Changes to an antibody Fv against a Brevundimonas VapC toxin

The target is a type II toxin-antitoxin system VapC family toxin from an unclassified Brevundimonas, possibly one domain of it.

Target sequence: MSFYFDASALLALLLNEPSAEYVERFMRRHDQTISVSTLCLAECSAAISGLVRMGRRSEAEVTTLLQRLDDWIDIFGDRVAILDTDVEDACGLVRRLDLKLRTPDAIHIAAARRLNARLITLDHPMAQAASLLNLDCINPADTAGEMKD

Starting Fv, numbered sequentially along each of VH and VL: VH: EVQLQESGPSLVKPSQTLSLTCSVTGDTLLADYMSWIRKFPGNKLEYMGYIYLREFRFYHPSLKSRISITRDTSKNQHYLQLSSVTTEDTATYYCANLALSYWGEGTLVTVSA VL: DIVLTQSPATLSVTPGDSVSLSCRASQSVKKKFHWYQQKSHESPRLLIKYASTRESGIPSRFSGSGSGTDFTLSINSVETEDFGMYFCQQTHNRTFTFGGGTKLEIK

All structures here are computed, and every statement about binding comes from a prediction rather than a measurement.

Design 1. The changes are VH Arg54Asn/VL Lys32Thr. Arg54 hydrogen-bonds to target Asn16 and forms a salt bridge with Glu24, while Lys32 bonds to the backbone of target Asp74 and Gly77 and pairs with Asp78. The result is predicted to bind more loosely than the starting design, which remains the running best. Asn54 keeps only a backbone bond to target Glu24, and Thr32 just grazes Asp74. Removing long, positive side chains from acidic patches probably explains the loss, though their shares cannot be separated.

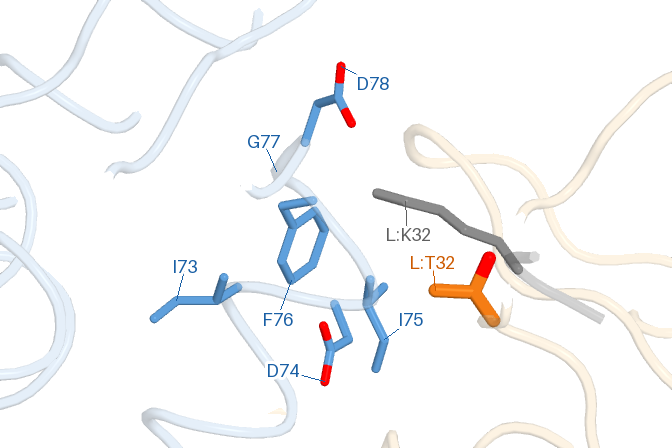
VL Lys32Thr beside target Asp74, Gly77 and Asp78, with the old side chain gray, the new one orange and target residues blue. Dashes in these pictures mark polar contacts in a single prediction; the text counts only contacts that most of the models share.

Design 2. VH Phe58Tyr adds a hydroxyl to a CDR-H2 residue with no steady target contact. Computed against the running best, the outcome is positive for binding, and the change is carried forward. Tyr58 has no steady contact either, so the contacts do not explain the gain.

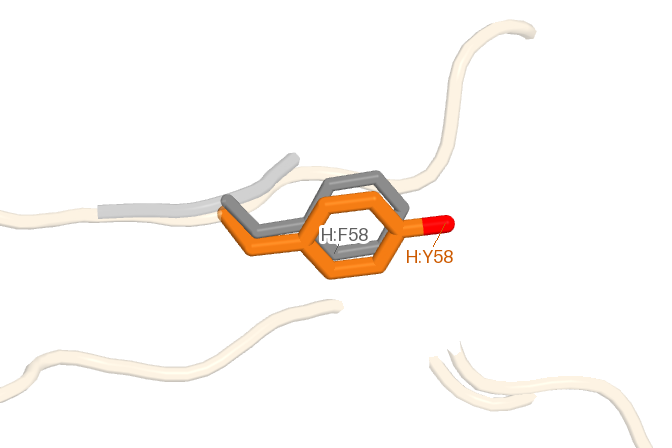
VH Phe58Tyr, with no target residue close enough to be drawn.

Design 3. In VL Ala51Thr/Asn93Ser, Ala51 of CDR-L2 has no lasting target contact, and Asn93 of CDR-L3 only brushes target Asp31 and Ile75. The predicted effect on binding is a reduction, and the pair is dropped. Neither new residue holds a contact. Farther away, VH Tyr52 loses its bond to target Trp72 and its packing on Phe76, and VH Arg54 loses its salt bridge, suggesting an indirect shift in how the Fv sits.

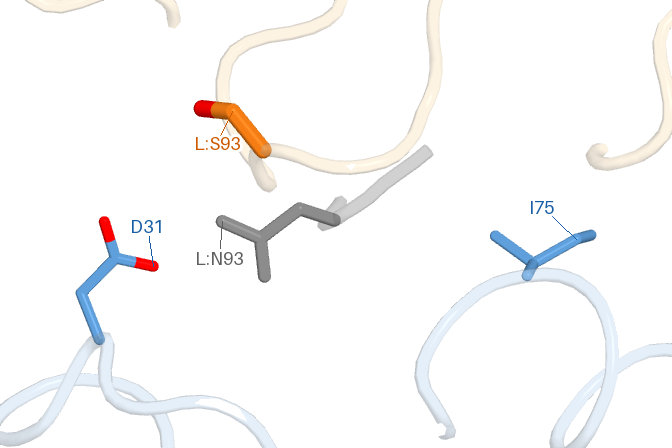
VL Asn93Ser with target Asp31 and Ile75.

Design 4. VH Tyr33Phe removes the hydroxyl from a CDR-H1 residue that hydrogen-bonds to target Arg68 and the Leu13 backbone, and also lies against Arg68. The variant is predicted to be affinity-neutral and is not kept. Phe33 gives up the hydrogen bonds but still rests on target Arg68, so the ring may matter more than its hydroxyl.

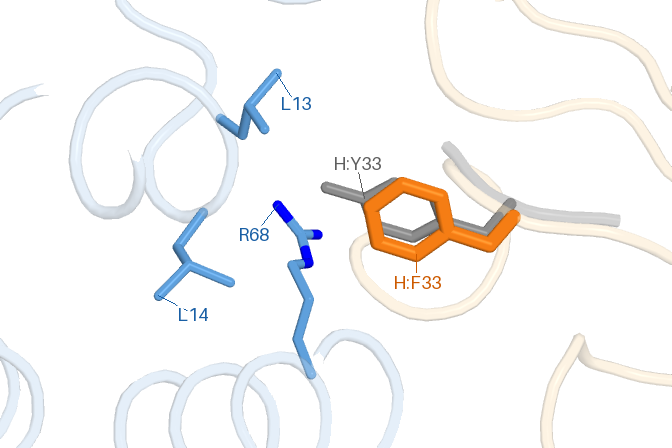
VH Tyr33Phe with target Leu13, Leu14 and Arg68.

Design 5. VH Asp27Asn/Leu53Thr alters Asp27, which bonds to and leans on target Thr64, and Leu53, which contacts target Leu13, Asn16 and Glu24. The modelled interaction is essentially undisturbed, and the running best stands. Asn27 preserves the hydrogen bond, which evidently needs no charge. Thr53 retains only the contact with target Glu24, so leucine's wider reach seems dispensable in this setting.

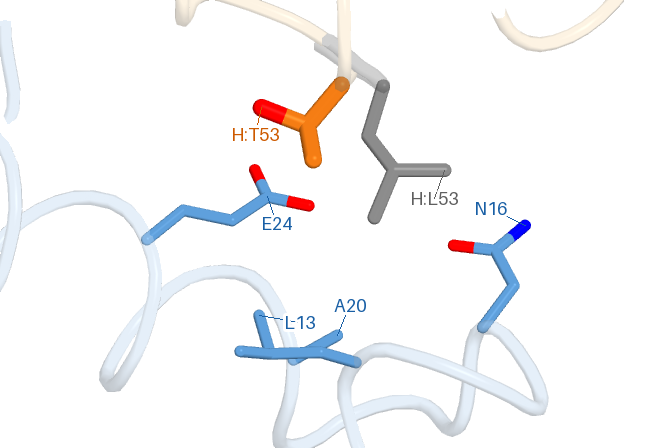
VH Leu53Thr with target Leu13, Asn16, Ala20 and Glu24.

Design 6. Next comes VH Tyr52Ser/VL His92Asn. Tyr52 in CDR-H2 hydrogen-bonds to target Trp72 and sits against Trp72 and Phe76; His92 in CDR-L3 has no steady contact. This is predicted to be a tighter binder, and it becomes the running best with both changes. Ser52 bonds to target Glu24, while Asn92 lightly touches Thr33. VH Arg54 gains packing on target Ala20, and VH Phe56 on Glu24 and Arg25, although some packing elsewhere is lost. The smaller residue may let CDR-H2 settle against this helix, but neither change is tested alone.

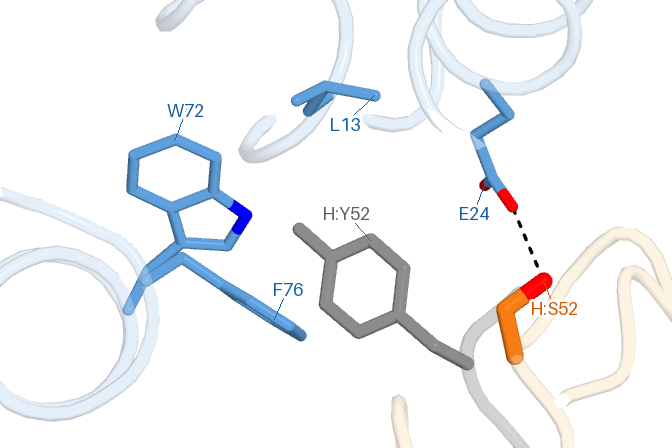
VH Tyr52Ser with target Leu13, Glu24, Trp72 and Phe76.

Design 7. VL Lys30Tyr/Lys32Asp replaces both Lys30, which bonds to target Thr33 and pairs with Asp78, and its CDR-L1 neighbor Lys32, which now lies on target Phe76 and bonds to its backbone. The computed outcome is strongly negative for binding, and the pair is discarded. No reliable pose emerges, so new contacts cannot be read. A plausible cause is that the loop turns from positive to negative beside target Asp74 and Asp78.

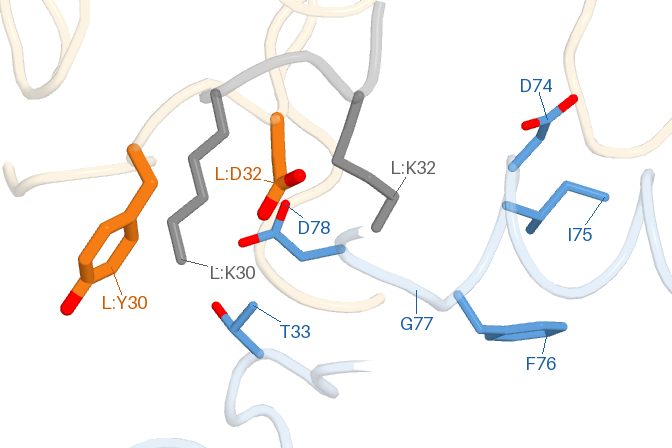
VL Lys30Tyr/Lys32Asp with target Thr33, Asp74, Phe76 and Asp78.

Design 8. The changes are VH Tyr50Gln/VL Thr91Asp. Tyr50 rests on target Phe76, and Thr91 in CDR-L3 sits against target Ile75 and bonds to its backbone. Judged against the running best, predicted binding is reduced, so neither is kept. Gln50 hardly reaches target Phe76. Asp91 still touches Ile75, but loses the hydrogen bond and brings a negative charge close to target Asp74. Lost aromatic packing and charge repulsion could both contribute.

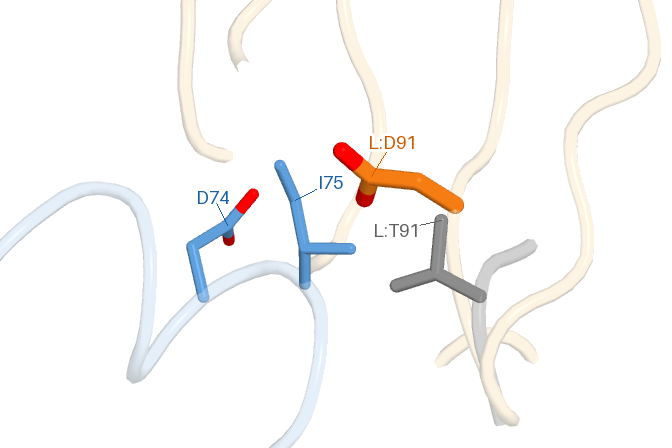
VL Thr91Asp with target Asp74 and Ile75.

Design 9. In VH Leu53Ser/VL Lys30Arg, Leu53 starts out against target Asn16, and Lys30 engages target Thr33 and Asp78. The variant is predicted to lower affinity and is set aside. Ser53 trades packing for a hydrogen bond to target Asn16. Arg30 keeps the salt bridge, but now touches target Thr33 without bonding to it. Both partners stay engaged and threonine was tolerated at VH 53, so the contacts offer no clear explanation.

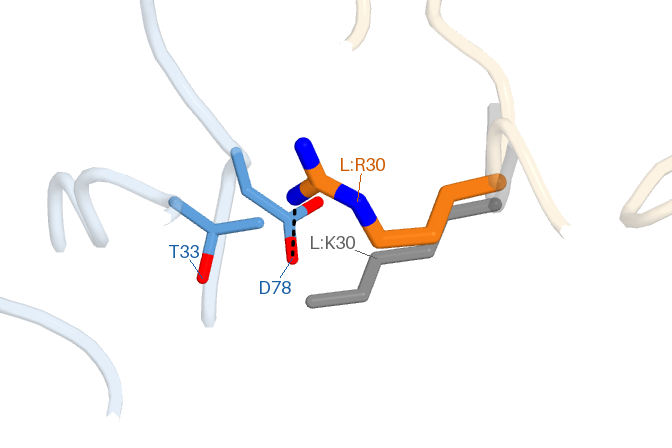
VL Lys30Arg with target Thr33 and Asp78.

Design 10. VH Phe56Ile/VL Tyr50Trp acts on opposite sides of the site. Phe56 spreads over target Glu21, Glu24, Arg25 and Arg28, while Tyr50 contacts target Asp74 and Arg79 and bonds to the Arg79 backbone. The predicted interaction is about as strong as before, and the running best stays. Ile56 covers only target Glu24 and Arg25, and Trp50 moves onto Asp78. A new salt bridge from VL Arg94 to target Asp31 may offset the lost contacts.

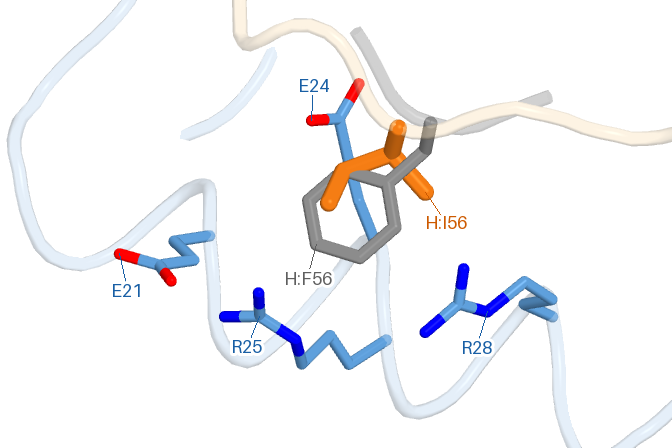
VH Phe56Ile with target Glu21, Glu24, Arg25 and Arg28.

Design 11. VL Lys30Tyr is evaluated alone, replacing the lysine that bonds to target Thr33 and pairs with Asp78. It is predicted to bind about as tightly as the running best and is not adopted. Tyr30 lies against target Asp78, so the salt bridge appears replaceable. This points to VL Lys32Asp, alone or in combination, as the source of the large loss in design 7.

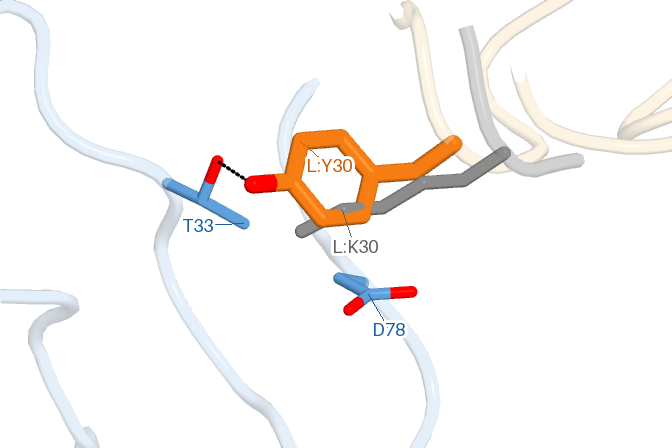
VL Lys30Tyr with target Thr33 and Asp78.

Design 12. VH Tyr33Asp/Leu98Pro changes Tyr33, now resting on target Phe76, and Leu98 of CDR-H3, which covers target Ile75 and Phe76. The computed outcome is sharply negative for binding, and the running best is retained. Asp33 makes only glancing contact with target Arg68, and Pro98 holds Ile75 alone. Both have left target Phe76, and uncovering this hydrophobic patch is the likely cost. Proline may also distort the short loop.

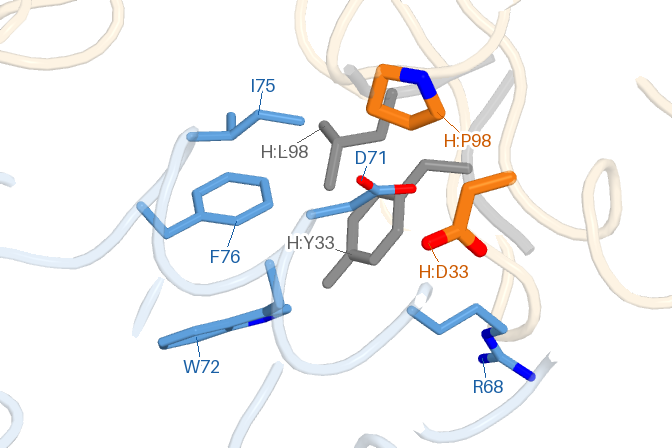
VH Tyr33Asp/Leu98Pro with target Arg68, Ile75 and Phe76.

Design 13. The changes are VH Leu30Ala/Arg54Lys. Leu30 in CDR-H1 contacts target Thr64 and Gln67. Arg54 bonds to target Asn16 and the backbone of Asn16 and Glu17, and lies against Pro18 and Ala20. The predicted effect on binding is an improvement, making this the running best. Ala30 scarcely meets target Thr64, while Lys54 keeps those hydrogen bonds and adds packing on Asn16 and Glu24. VH Leu29 gains contact with target Leu65, VH Leu98 with Trp72, and VL Lys49 with Asp74. Slimmer side chains may allow closer seating, though the credit belongs to the pair.

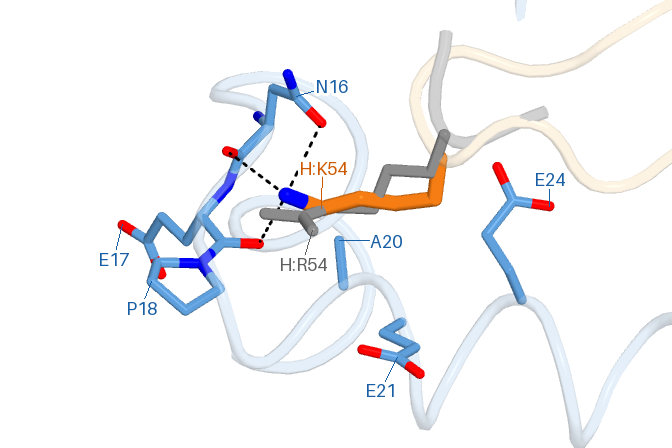
VH Arg54Lys with target Asn16, Glu17, Pro18, Ala20 and Glu24.

Design 14. In VH Asp32Lys/Lys54Pro, Asp32 of CDR-H1 lies on target Arg68 near the like-charged Asp71, and Lys54 grips the target loop at Asn16 and Glu17. The variant is predicted to reduce affinity greatly and is rejected. The model gives no trustworthy pose. Proline cannot donate the hydrogen bonds that lysine makes and may bend CDR-H2. Lys32 could suit target Asp71 yet be repelled by Arg68, and the effects of the changes cannot be separated.

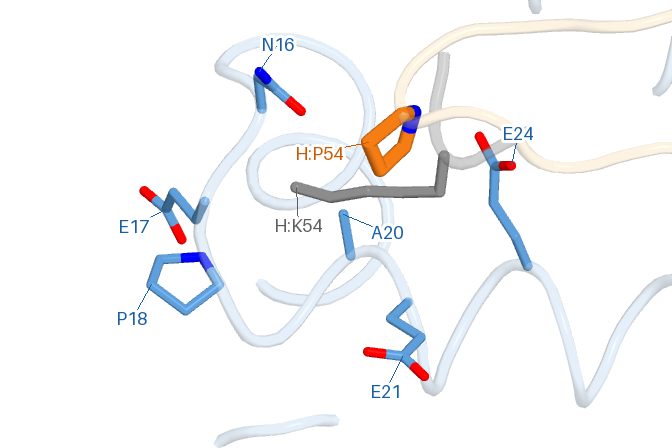
VH Lys54Pro with target Asn16, Glu17, Pro18 and Glu24.

Design 15. VH Leu53Met puts a longer, more flexible side chain where leucine touches target Asn16. The modelled interaction holds steady, and leucine stays. Met53 keeps that contact and also reaches target Arg68, while VH Leu98 loses its packing on target Trp72 and VL Lys49 on Asp74. These gains and losses may cancel.

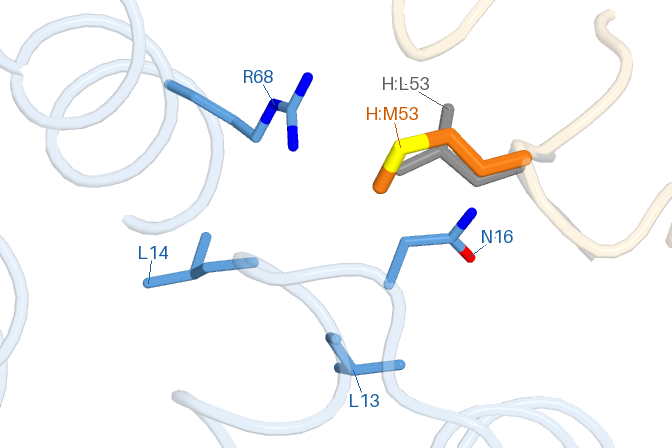
VH Leu53Met with target Leu13, Asn16 and Arg68.

Design 16. VL Lys32Gly/Tyr50Phe trims Lys32, which lies on target Phe76 and bonds to its backbone, and Tyr50, which contacts target Asp74 and Arg79 and bonds to the Arg79 backbone. The result is a looser predicted binder than the running best and is not kept. Gly32 has no steady contact, and Phe50 touches only target Asp74. Design 10 lost the Arg79 bond without a net penalty, so the missing lysine is the likelier cause.

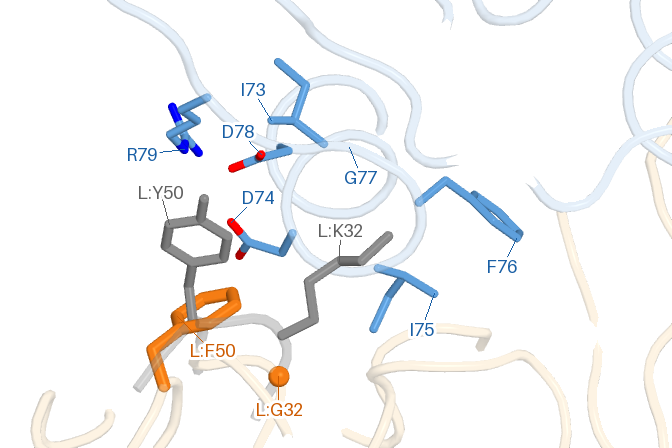
VL Lys32Gly/Tyr50Phe with target Asp74, Phe76, Asp78 and Arg79.

The best overall is design 13, which carries VH Leu30Ala/Tyr52Ser/Arg54Lys/Phe58Tyr and VL His92Asn. It has a confidently modelled interface and is predicted to bind far better than the starting Fv.

Final sequence: VH: EVQLQESGPSLVKPSQTLSLTCSVTGDTLAADYMSWIRKFPGNKLEYMGYISLKEFRYYHPSLKSRISITRDTSKNQHYLQLSSVTTEDTATYYCANLALSYWGEGTLVTVSA VL: DIVLTQSPATLSVTPGDSVSLSCRASQSVKKKFHWYQQKSHESPRLLIKYASTRESGIPSRFSGSGSGTDFTLSINSVETEDFGMYFCQQTNNRTFTFGGGTKLEIK

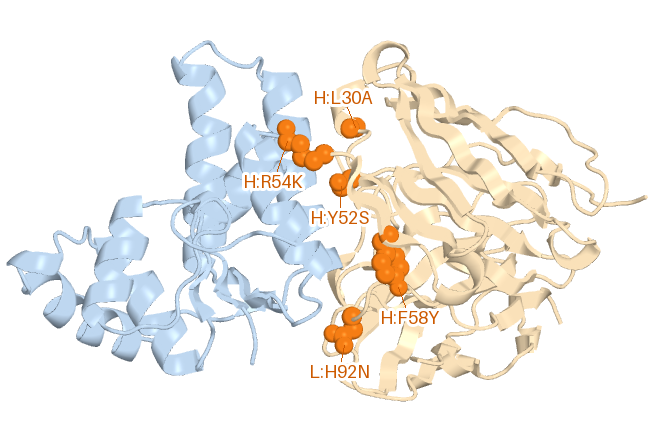
The final complex, with the target pale blue, the binder pale orange and side chains that differ from the start as orange spheres.

The predictions favor hydrophobic cover for target Trp72, Ile75 and Phe76, supplied by VH Tyr33, Tyr50 and Leu98 and VL Phe96. Around the acidic rim of target Asp71, Asp74 and Asp78, they favor positive partners such as VL Lys32 and Lys49. Every design that replaces VL Lys32 fares worse, though always alongside another change.

Near target Asn16 to Glu24, the favored arrangement is a long, positive hydrogen-bond donor at VH 54 and a small polar residue at VH 52, each adopted as part of a pair. Tyrosine is preferred to phenylalanine at VH 58 for reasons the contacts do not show. There is latitude for tyrosine at VL 30, methionine at VH 53 and, in the earlier setting, phenylalanine at VH 33.

The predictions argue against acidic residues at VL 32 or 91 near target Asp74, against stripping hydrophobic side chains from target Phe76, and against proline at VH 54 or 98, although all these warnings rest on paired changes.